# Designing a minibinder against a Sphingomonas tetratricopeptide repeat protein

Our target is a tetratricopeptide repeat protein from Sphingomonas, or possibly one domain of it.

Target sequence: MLGYAAGTLVGIGGDIDIADQLIDRALVIHPASGASLFWGGWVDIARANPARAITRFEQALRMNPRSAVRPQALTGIGLGLLAQGEVARARAALREAVQYLPYAPVTLAALIVAFTLHGEEQEAAPFATRLSGLGGTRSIDATIRDPKMRALLDTTLARYAKPQAVNASLHKTPRISGESSR

Starting binder: DDDLEELLELLAFLAFEFADFMSDDKLKEFQRNFAEFLKEIMDVDDDEEAMKLLVKFMRKLYDIMKDDDDDD

In silico complex, binder last:
């Protein structure tokens, strides 16, 4: 119960100090709860505690390697590793995660940063286009609250912005037409 | 109490999925009602009472989401 409530608080942009207290209680009651470890990892990402986030996500995955939430846990691990400057490891985790979460805004944002910092701008560009085409990205704001990571993301995404800076009078409405690149 | 845990799990994933598609006003209403739910549930030891509180909150969430369909 407490772990899922903490995850809900993160997802809705709620009070992450309360979320942290809920995870602390959950892990006192049940230290090996996979759900509490997983959602605790997301609370730690939101609270800019990357080392504990990675530890919790990895422990959750060791207990259930084929978990249905493995791609989400890998996304969280990737974010934690980026915050620690471990770019190559982040890239590997996020490449796996995006195979299962091809339209998740947080996963796309993290992968774009990882590819860019790894010197792979050609690899990042299509994912940046995909992210810009999505209708809502509040999950990025709810999850990535560390000012350093926010600045890194914003700077990175700006590298893939269109050359035209005349969108001030228009709503940016993503249009996914299904057209192939042919 | 597998049912309670499953509904709470669903709520957590819905929060991540639907926050991107909610208006600012609806998201604030979600946050307010969830905070009230947390206050109530933290004082409850009985799983049946906890389920009643969760169902009450989920009905409020449904009403919050439904208003988009009914408004102009």

Every structure and every effect on binding here comes from computer prediction, and none from measurement.

## Along the binder's first helix

We begin with A12E. The binder's Ala12 rests against the target's Tyr4 and Trp39. Of the two, the baseline (for now, our starting design) and the A12E mutant, the better predicted binder is the baseline, by far. The mutant has no reliable placement on the target. Probably a long, charged side chain cannot fit where a methyl group sat against aromatic rings.

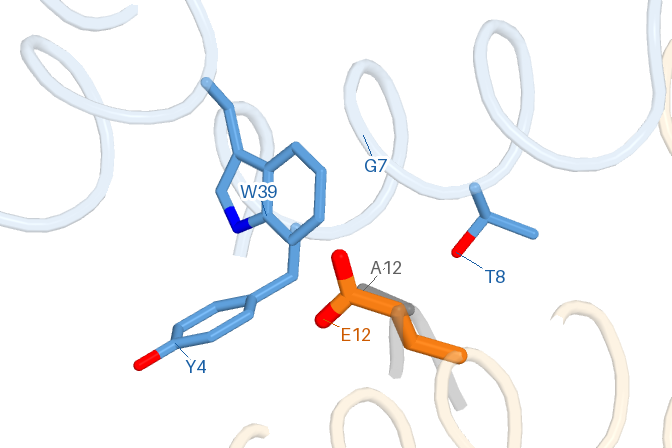
A12E beside the target's Tyr4, Gly7, Thr8 and Trp39, with the old side chain in gray, the new one in orange and target residues in blue. Dashes in these pictures mark polar contacts in a single prediction; the text counts only contacts that most of the models share.

Next, take E5D+A15Y. The binder's Glu5 touches the target's Met1 and hydrogen-bonds to its backbone, while Ala15 lies against the target's Thr8 and Gly11. This pair, applied to the binder, yields a far looser predicted complex, with no dependable geometry. We might suspect the bulky tyrosine, but this mutant alone cannot separate the two replacements.

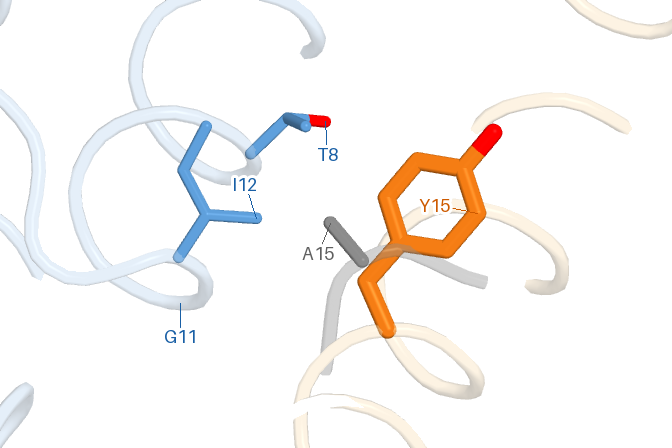
A15Y with the target's Thr8, Gly11 and Ile12.

Now A15M by itself, at that same contact with Thr8 and Gly11. Carrying it, the binder is predicted to bind worse than the baseline, and its position becomes uncertain. A glycine in a target helix lets another helix come very close, so even flexible methionine may take up too much room.

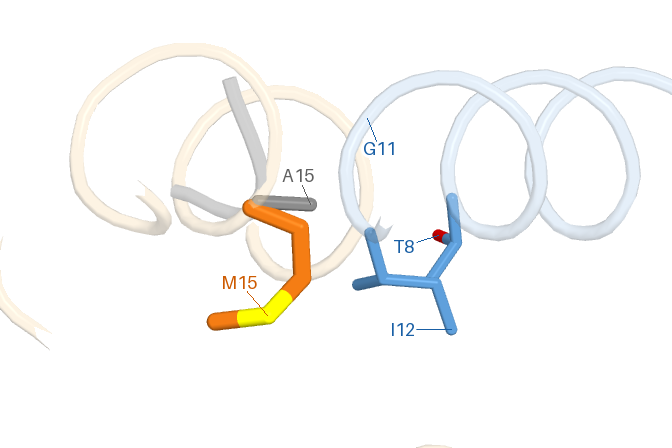
A15M facing the target's Thr8, Gly11 and Ile12.

What about E5D alone, shortening the side chain that meets the target's Met1? Between this mutant and the baseline, the prediction favors neither, so we keep glutamate. Asp5 retains the hydrogen bond to the Met1 backbone and now leans on the target's Tyr4. That points to tyrosine as the likely cause of the loss in E5D+A15Y.

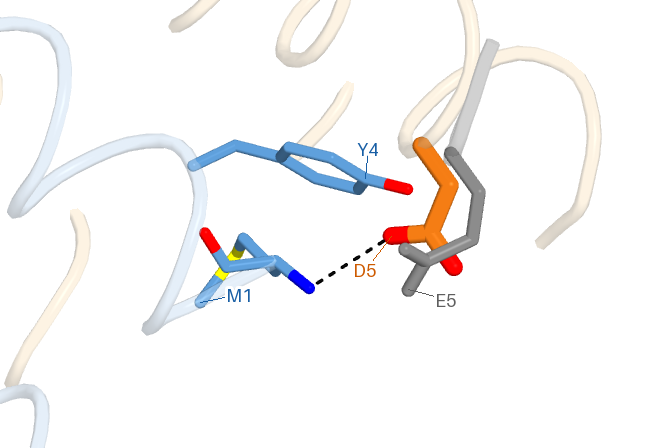
E5D near the target's Met1 and Tyr4.

A15R puts arginine where alanine faces the target's Thr8 and Gly11. It yields a much looser binder in the prediction, and no trustworthy complex emerges. Tyrosine, methionine and arginine differ greatly in chemistry, yet all are much larger than alanine. Size is therefore our simplest explanation, with buried charge perhaps adding to the cost here.

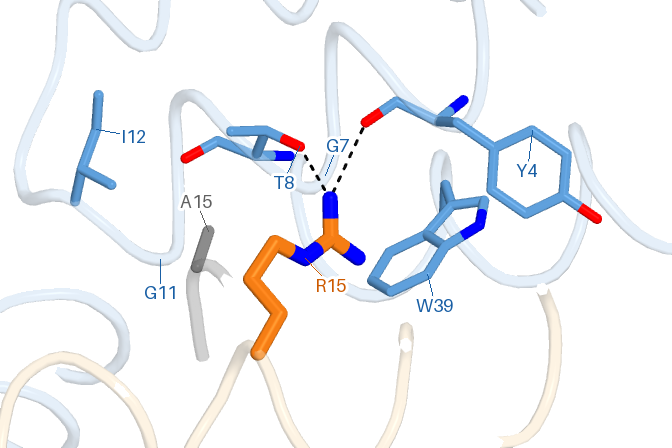
A15R among the target's Tyr4, Gly7, Thr8, Gly11, Ile12 and Trp39.

Let's turn to L8M, where the binder's leucine touches the target's Met1 and Tyr4. Carrying this replacement, the binder is predicted to bind better, and the mutant becomes our baseline. Met8 lies against the target's Tyr4 and Ala5, and farther along, the binder's Phe16 picks up a contact with the target's Gly7. Methionine is still hydrophobic, but its unbranched chain may follow this surface more easily.

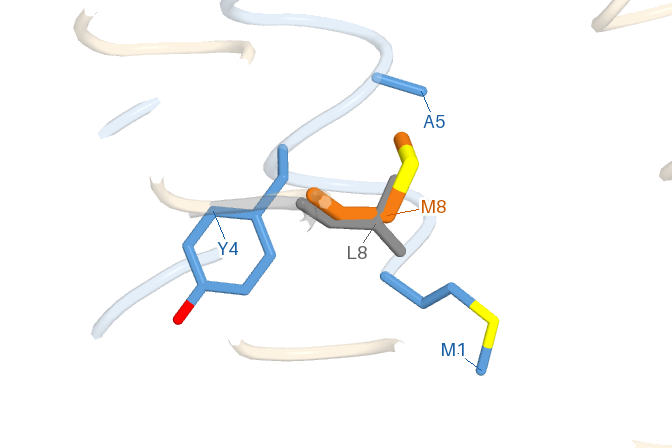
L8M with the target's Met1, Tyr4 and Ala5.

On that background we try F13Y+A15L. The binder's Phe13 contacts the target's Trp39 and Val69, and Ala15 still faces Thr8 and Gly11. Of the two designs, the baseline is by far the better predicted binder. The mutant finds no convincing fit. Crowding by leucine would match what we have seen at position 15, so we cannot judge the tyrosine from this pair.

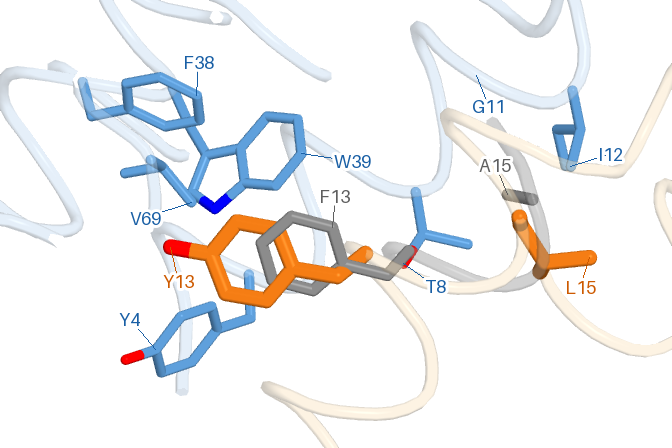
F13Y+A15L with the target's Tyr4, Thr8, Gly11, Ile12, Phe38, Trp39 and Val69.

## Across to the second helix

Here we make Q31Y. In the baseline, the binder's Gln31 touches the target's Ile12 and hydrogen-bonds to the backbone of Ile12 and Gly13. The replacement yields a looser predicted binder. Tyr31 lies against the target's Leu9, Ile12 and Gly14, but those hydrogen bonds are gone, and the binder's Glu5 stops packing against Met1. Where a target helix ends and exposes its backbone, a polar partner seems more useful than a ring.

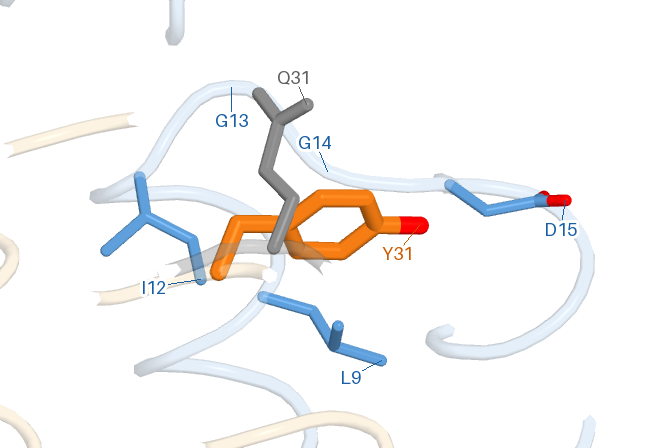
Q31Y beside the target's Leu9, Ile12, Gly13, Gly14 and Asp15.

Next door, F30A trims a binder phenylalanine that lies against the target's Thr8 and Ile12. Carrying it, the binder is expected to bind far worse than the baseline, and it cannot be placed with confidence. Losing the ring probably leaves a hollow at the interface, and it may also weaken the packing between the binder's own helices.

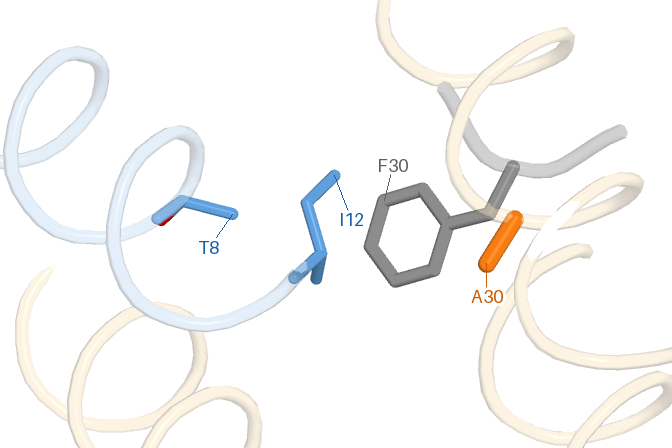
F30A opposite the target's Thr8 and Ile12.

F30H offers Thr8 and Ile12 a different ring in place of that phenylalanine. Between baseline and mutant, the prediction strongly favors the baseline. Again there is no dependable complex to inspect. Histidine is smaller and more polar, so a ring as such appears insufficient: this spot seems to need a nonpolar one.

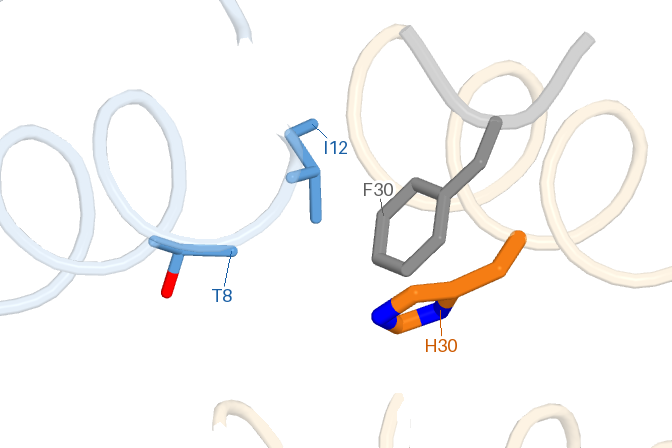
F30H with the target's Thr8 and Ile12.

Farther down the helix, the binder's Leu38 touches the target's Leu9. L38Y, applied here, yields a far looser predicted binder. Tyr38 meets the target's Ile18 and Leu22 instead of Leu9. Notice the distant effects, too: the binder's Glu5 loses its packing with Met1, and Phe16 loses the target's Thr143. The larger ring may be nudging the whole binder out of position.

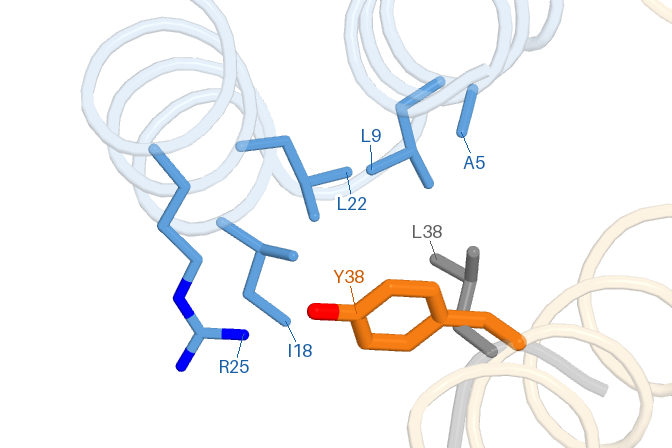
L38Y among the target's Ala5, Leu9, Ile18, Leu22 and Arg25.

## Hydrophobic contacts on both helices

Back on the first helix, F13W enlarges the ring that meets the target's Trp39 and Val69. Carrying it, the binder is predicted to bind better than the baseline, so we take it forward together with L8M. Trp13 keeps both partners and also reaches the target's Phe38 and Gln72, although the binder's Phe16 gives up Gly7. There seems to be spare room here, and the broad indole can cover more of this largely hydrophobic patch.

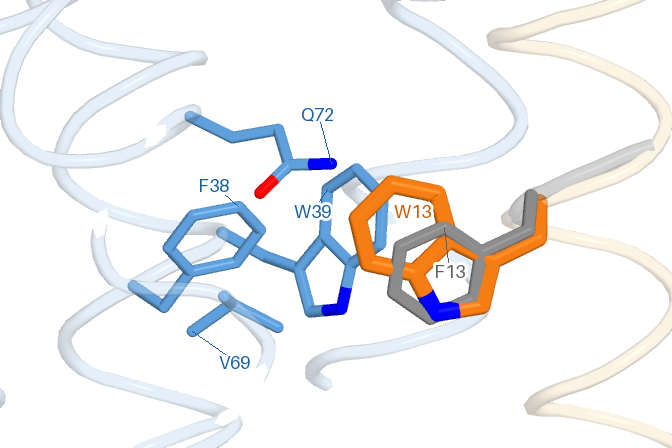
F13W with the target's Phe38, Trp39, Val69 and Gln72.

Now F30Y, which adds only a hydroxyl to the ring beside the target's Thr8 and Ile12. Of the two, the baseline is much the better predicted binder, and the mutant has no reliable bound arrangement. The hydroxyl may clash, or be buried without a partner. Taken with alanine and histidine, this suggests that position 30 needs both the size and the nonpolar character of phenylalanine.

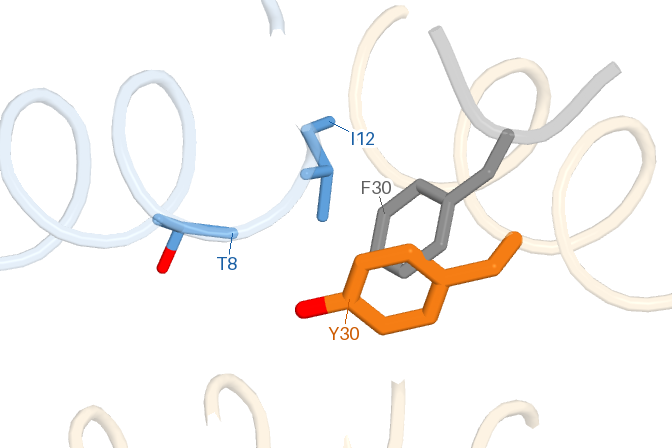
F30Y against the target's Thr8 and Ile12.

L11T+L38H changes a leucine on each binder helix: Leu11, which touches the target's Thr8, and Leu38, which touches its Leu9. Together they yield a far looser predicted binder, whose placement is uncertain. Both replacements make a hydrophobic contact more polar, and threonine is also less comfortable in a helix. Either could be responsible, or both.

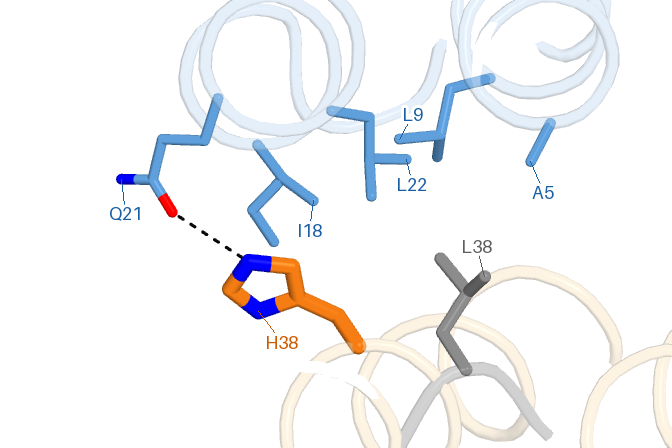
L38H near the target's Ala5, Leu9, Ile18, Gln21 and Leu22.

## The far end of the first helix

Consider D20L. The binder's Asp20 sits against the target's stretch from Gly136 to Ser139, hydrogen-bonding to the backbone of Thr137, Arg138 and Ser139 and to the serine side chain. Carrying leucine, the binder is predicted to bind far worse than the baseline. Leu20 still touches Arg138 and Ser139, but makes none of those bonds. Elsewhere, the binder's Leu27 loses Arg138 and its Phe30 loses Thr8. The aspartate probably caps the start of a target helix, accepting hydrogen bonds from exposed backbone amides as no hydrocarbon side chain can.

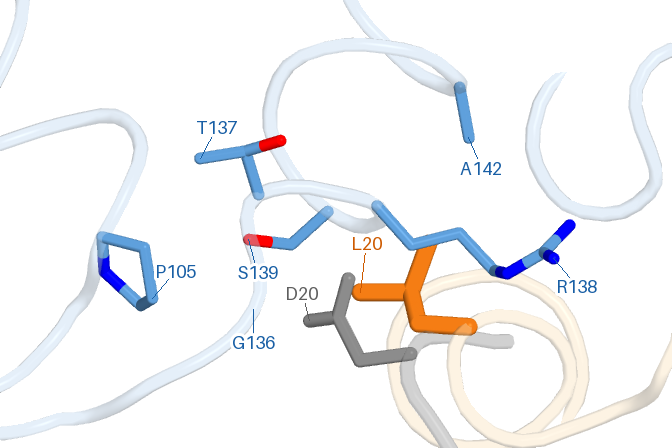
D20L with the target's Pro105, Gly136, Thr137, Arg138, Ser139 and Ala142.

Beside it, A19Y replaces a binder alanine that only grazes the target's Gly11 and Arg138. Of the two designs, the better predicted binder is the baseline. Tyr19 does reach the target's Ile12, Arg138 and Ala142, and the binder's Gln31 gains Gly14. But the binder's Phe16 loses the target's Trp42, and Phe30 loses Thr8. Filling this gap apparently disturbs packing that matters more.

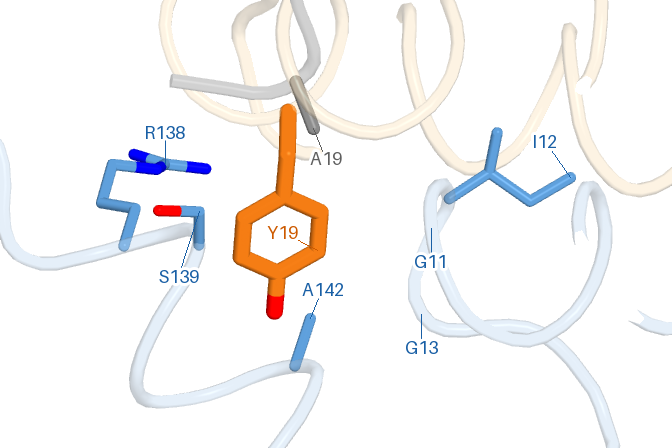
A19Y among the target's Gly11, Ile12, Gly13, Arg138, Ser139 and Ala142.

## The second helix and beyond

Next comes Q31R+M42L. The binder's Gln31 touches the target's Ile12 and bonds to the backbone there and at Gly13, while Met42 contacts the target's Leu2 and Leu22. The pair yields a tighter predicted binder, and both replacements join the baseline. Arg31 keeps the hydrogen bond to Ile12, loses the one to Gly13, and lies along Ile12 and Gly14. Leu42 retains only Leu22. Arginine may suit the site by combining reach with a hydrogen-bond donor, and leucine may fit more neatly, but we cannot assign the gain to either.

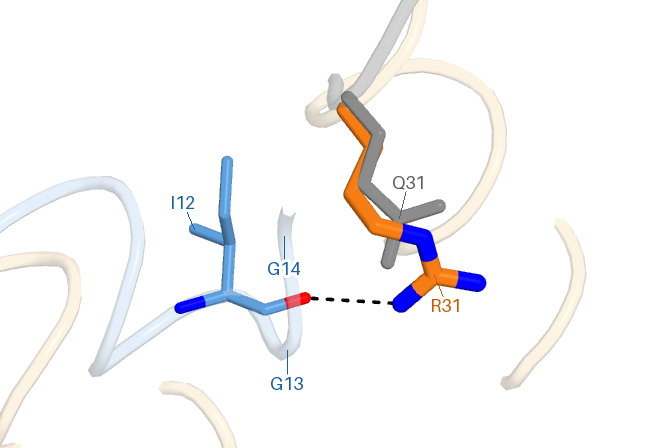
Q31R beside the target's Ile12, Gly13 and Gly14.

Then we have L38I+D63K. The binder's Leu38 touches the target's Leu9, whereas Asp63, on the binder's third helix, has no lasting contact with the target. Carrying both, the binder is predicted to bind like the baseline, which we keep. Ile38 holds Leu9 and adds the target's Leu22, the binder's Leu4 picks up Met1, and Lys63 stays out of the interface. Position 38 seems to tolerate another aliphatic side chain of the same size.

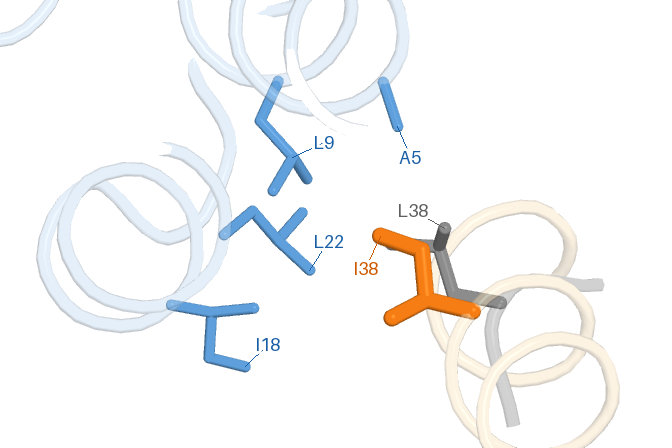
L38I with the target's Ala5, Leu9, Ile18 and Leu22.

## What the target wants

Our best design carries L8M+F13W+Q31R+M42L. Its predicted binding is far better than that of the starting design, and its interface is modelled with confidence.

Final binder: DDDLEELMELLAWLAFEFADFMSDDKLKEFRRNFAEFLKEILDVDDDEEAMKLLVKFMRKLYDIMKDDDDDD

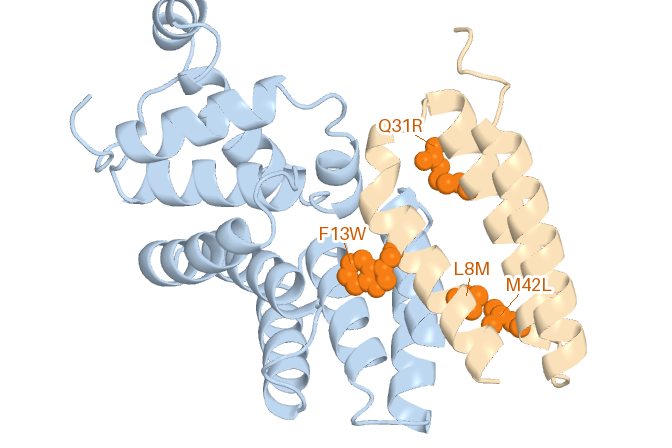
The whole final complex, with the target in pale blue, the binder in pale orange and the side chains that differ from the start as orange spheres.

So what should we take away? The predictions favor two binder helices fitted closely around the target's first helix. On the binder's first helix, they favor small side chains at positions 12 and 15, and alanine over tyrosine at 19. Bulk belongs at position 13, where tryptophan spreads over the target's Phe38, Trp39, Val69 and Gln72. Flexible methionine suits position 8, and either acidic residue serves at 5.

On the second helix, the predictions favor phenylalanine at position 30, against the target's Thr8 and Ile12, and leucine or isoleucine at 38, against Leu9. Arg31 and Leu42 are favored as a pair. The binder's Phe16 and Phe34 also make broad contacts in the model, though we never vary them.

The favored polar contacts engage the target's backbone: Asp20 at Thr137 through Ser139, and a hydrogen-bond donor at position 31 for Ile12. A salt bridge from the binder's Asp24 to the target's Arg138, also untested, completes that side of the interface.

The predictions disfavor crowding the alanine sites, shrinking Phe30 or making it polar, putting tyrosine at 38, and trading hydrogen bonds to the backbone for hydrophobic bulk. When a new side chain gains contacts, we should always ask what the rest of the binder gives up.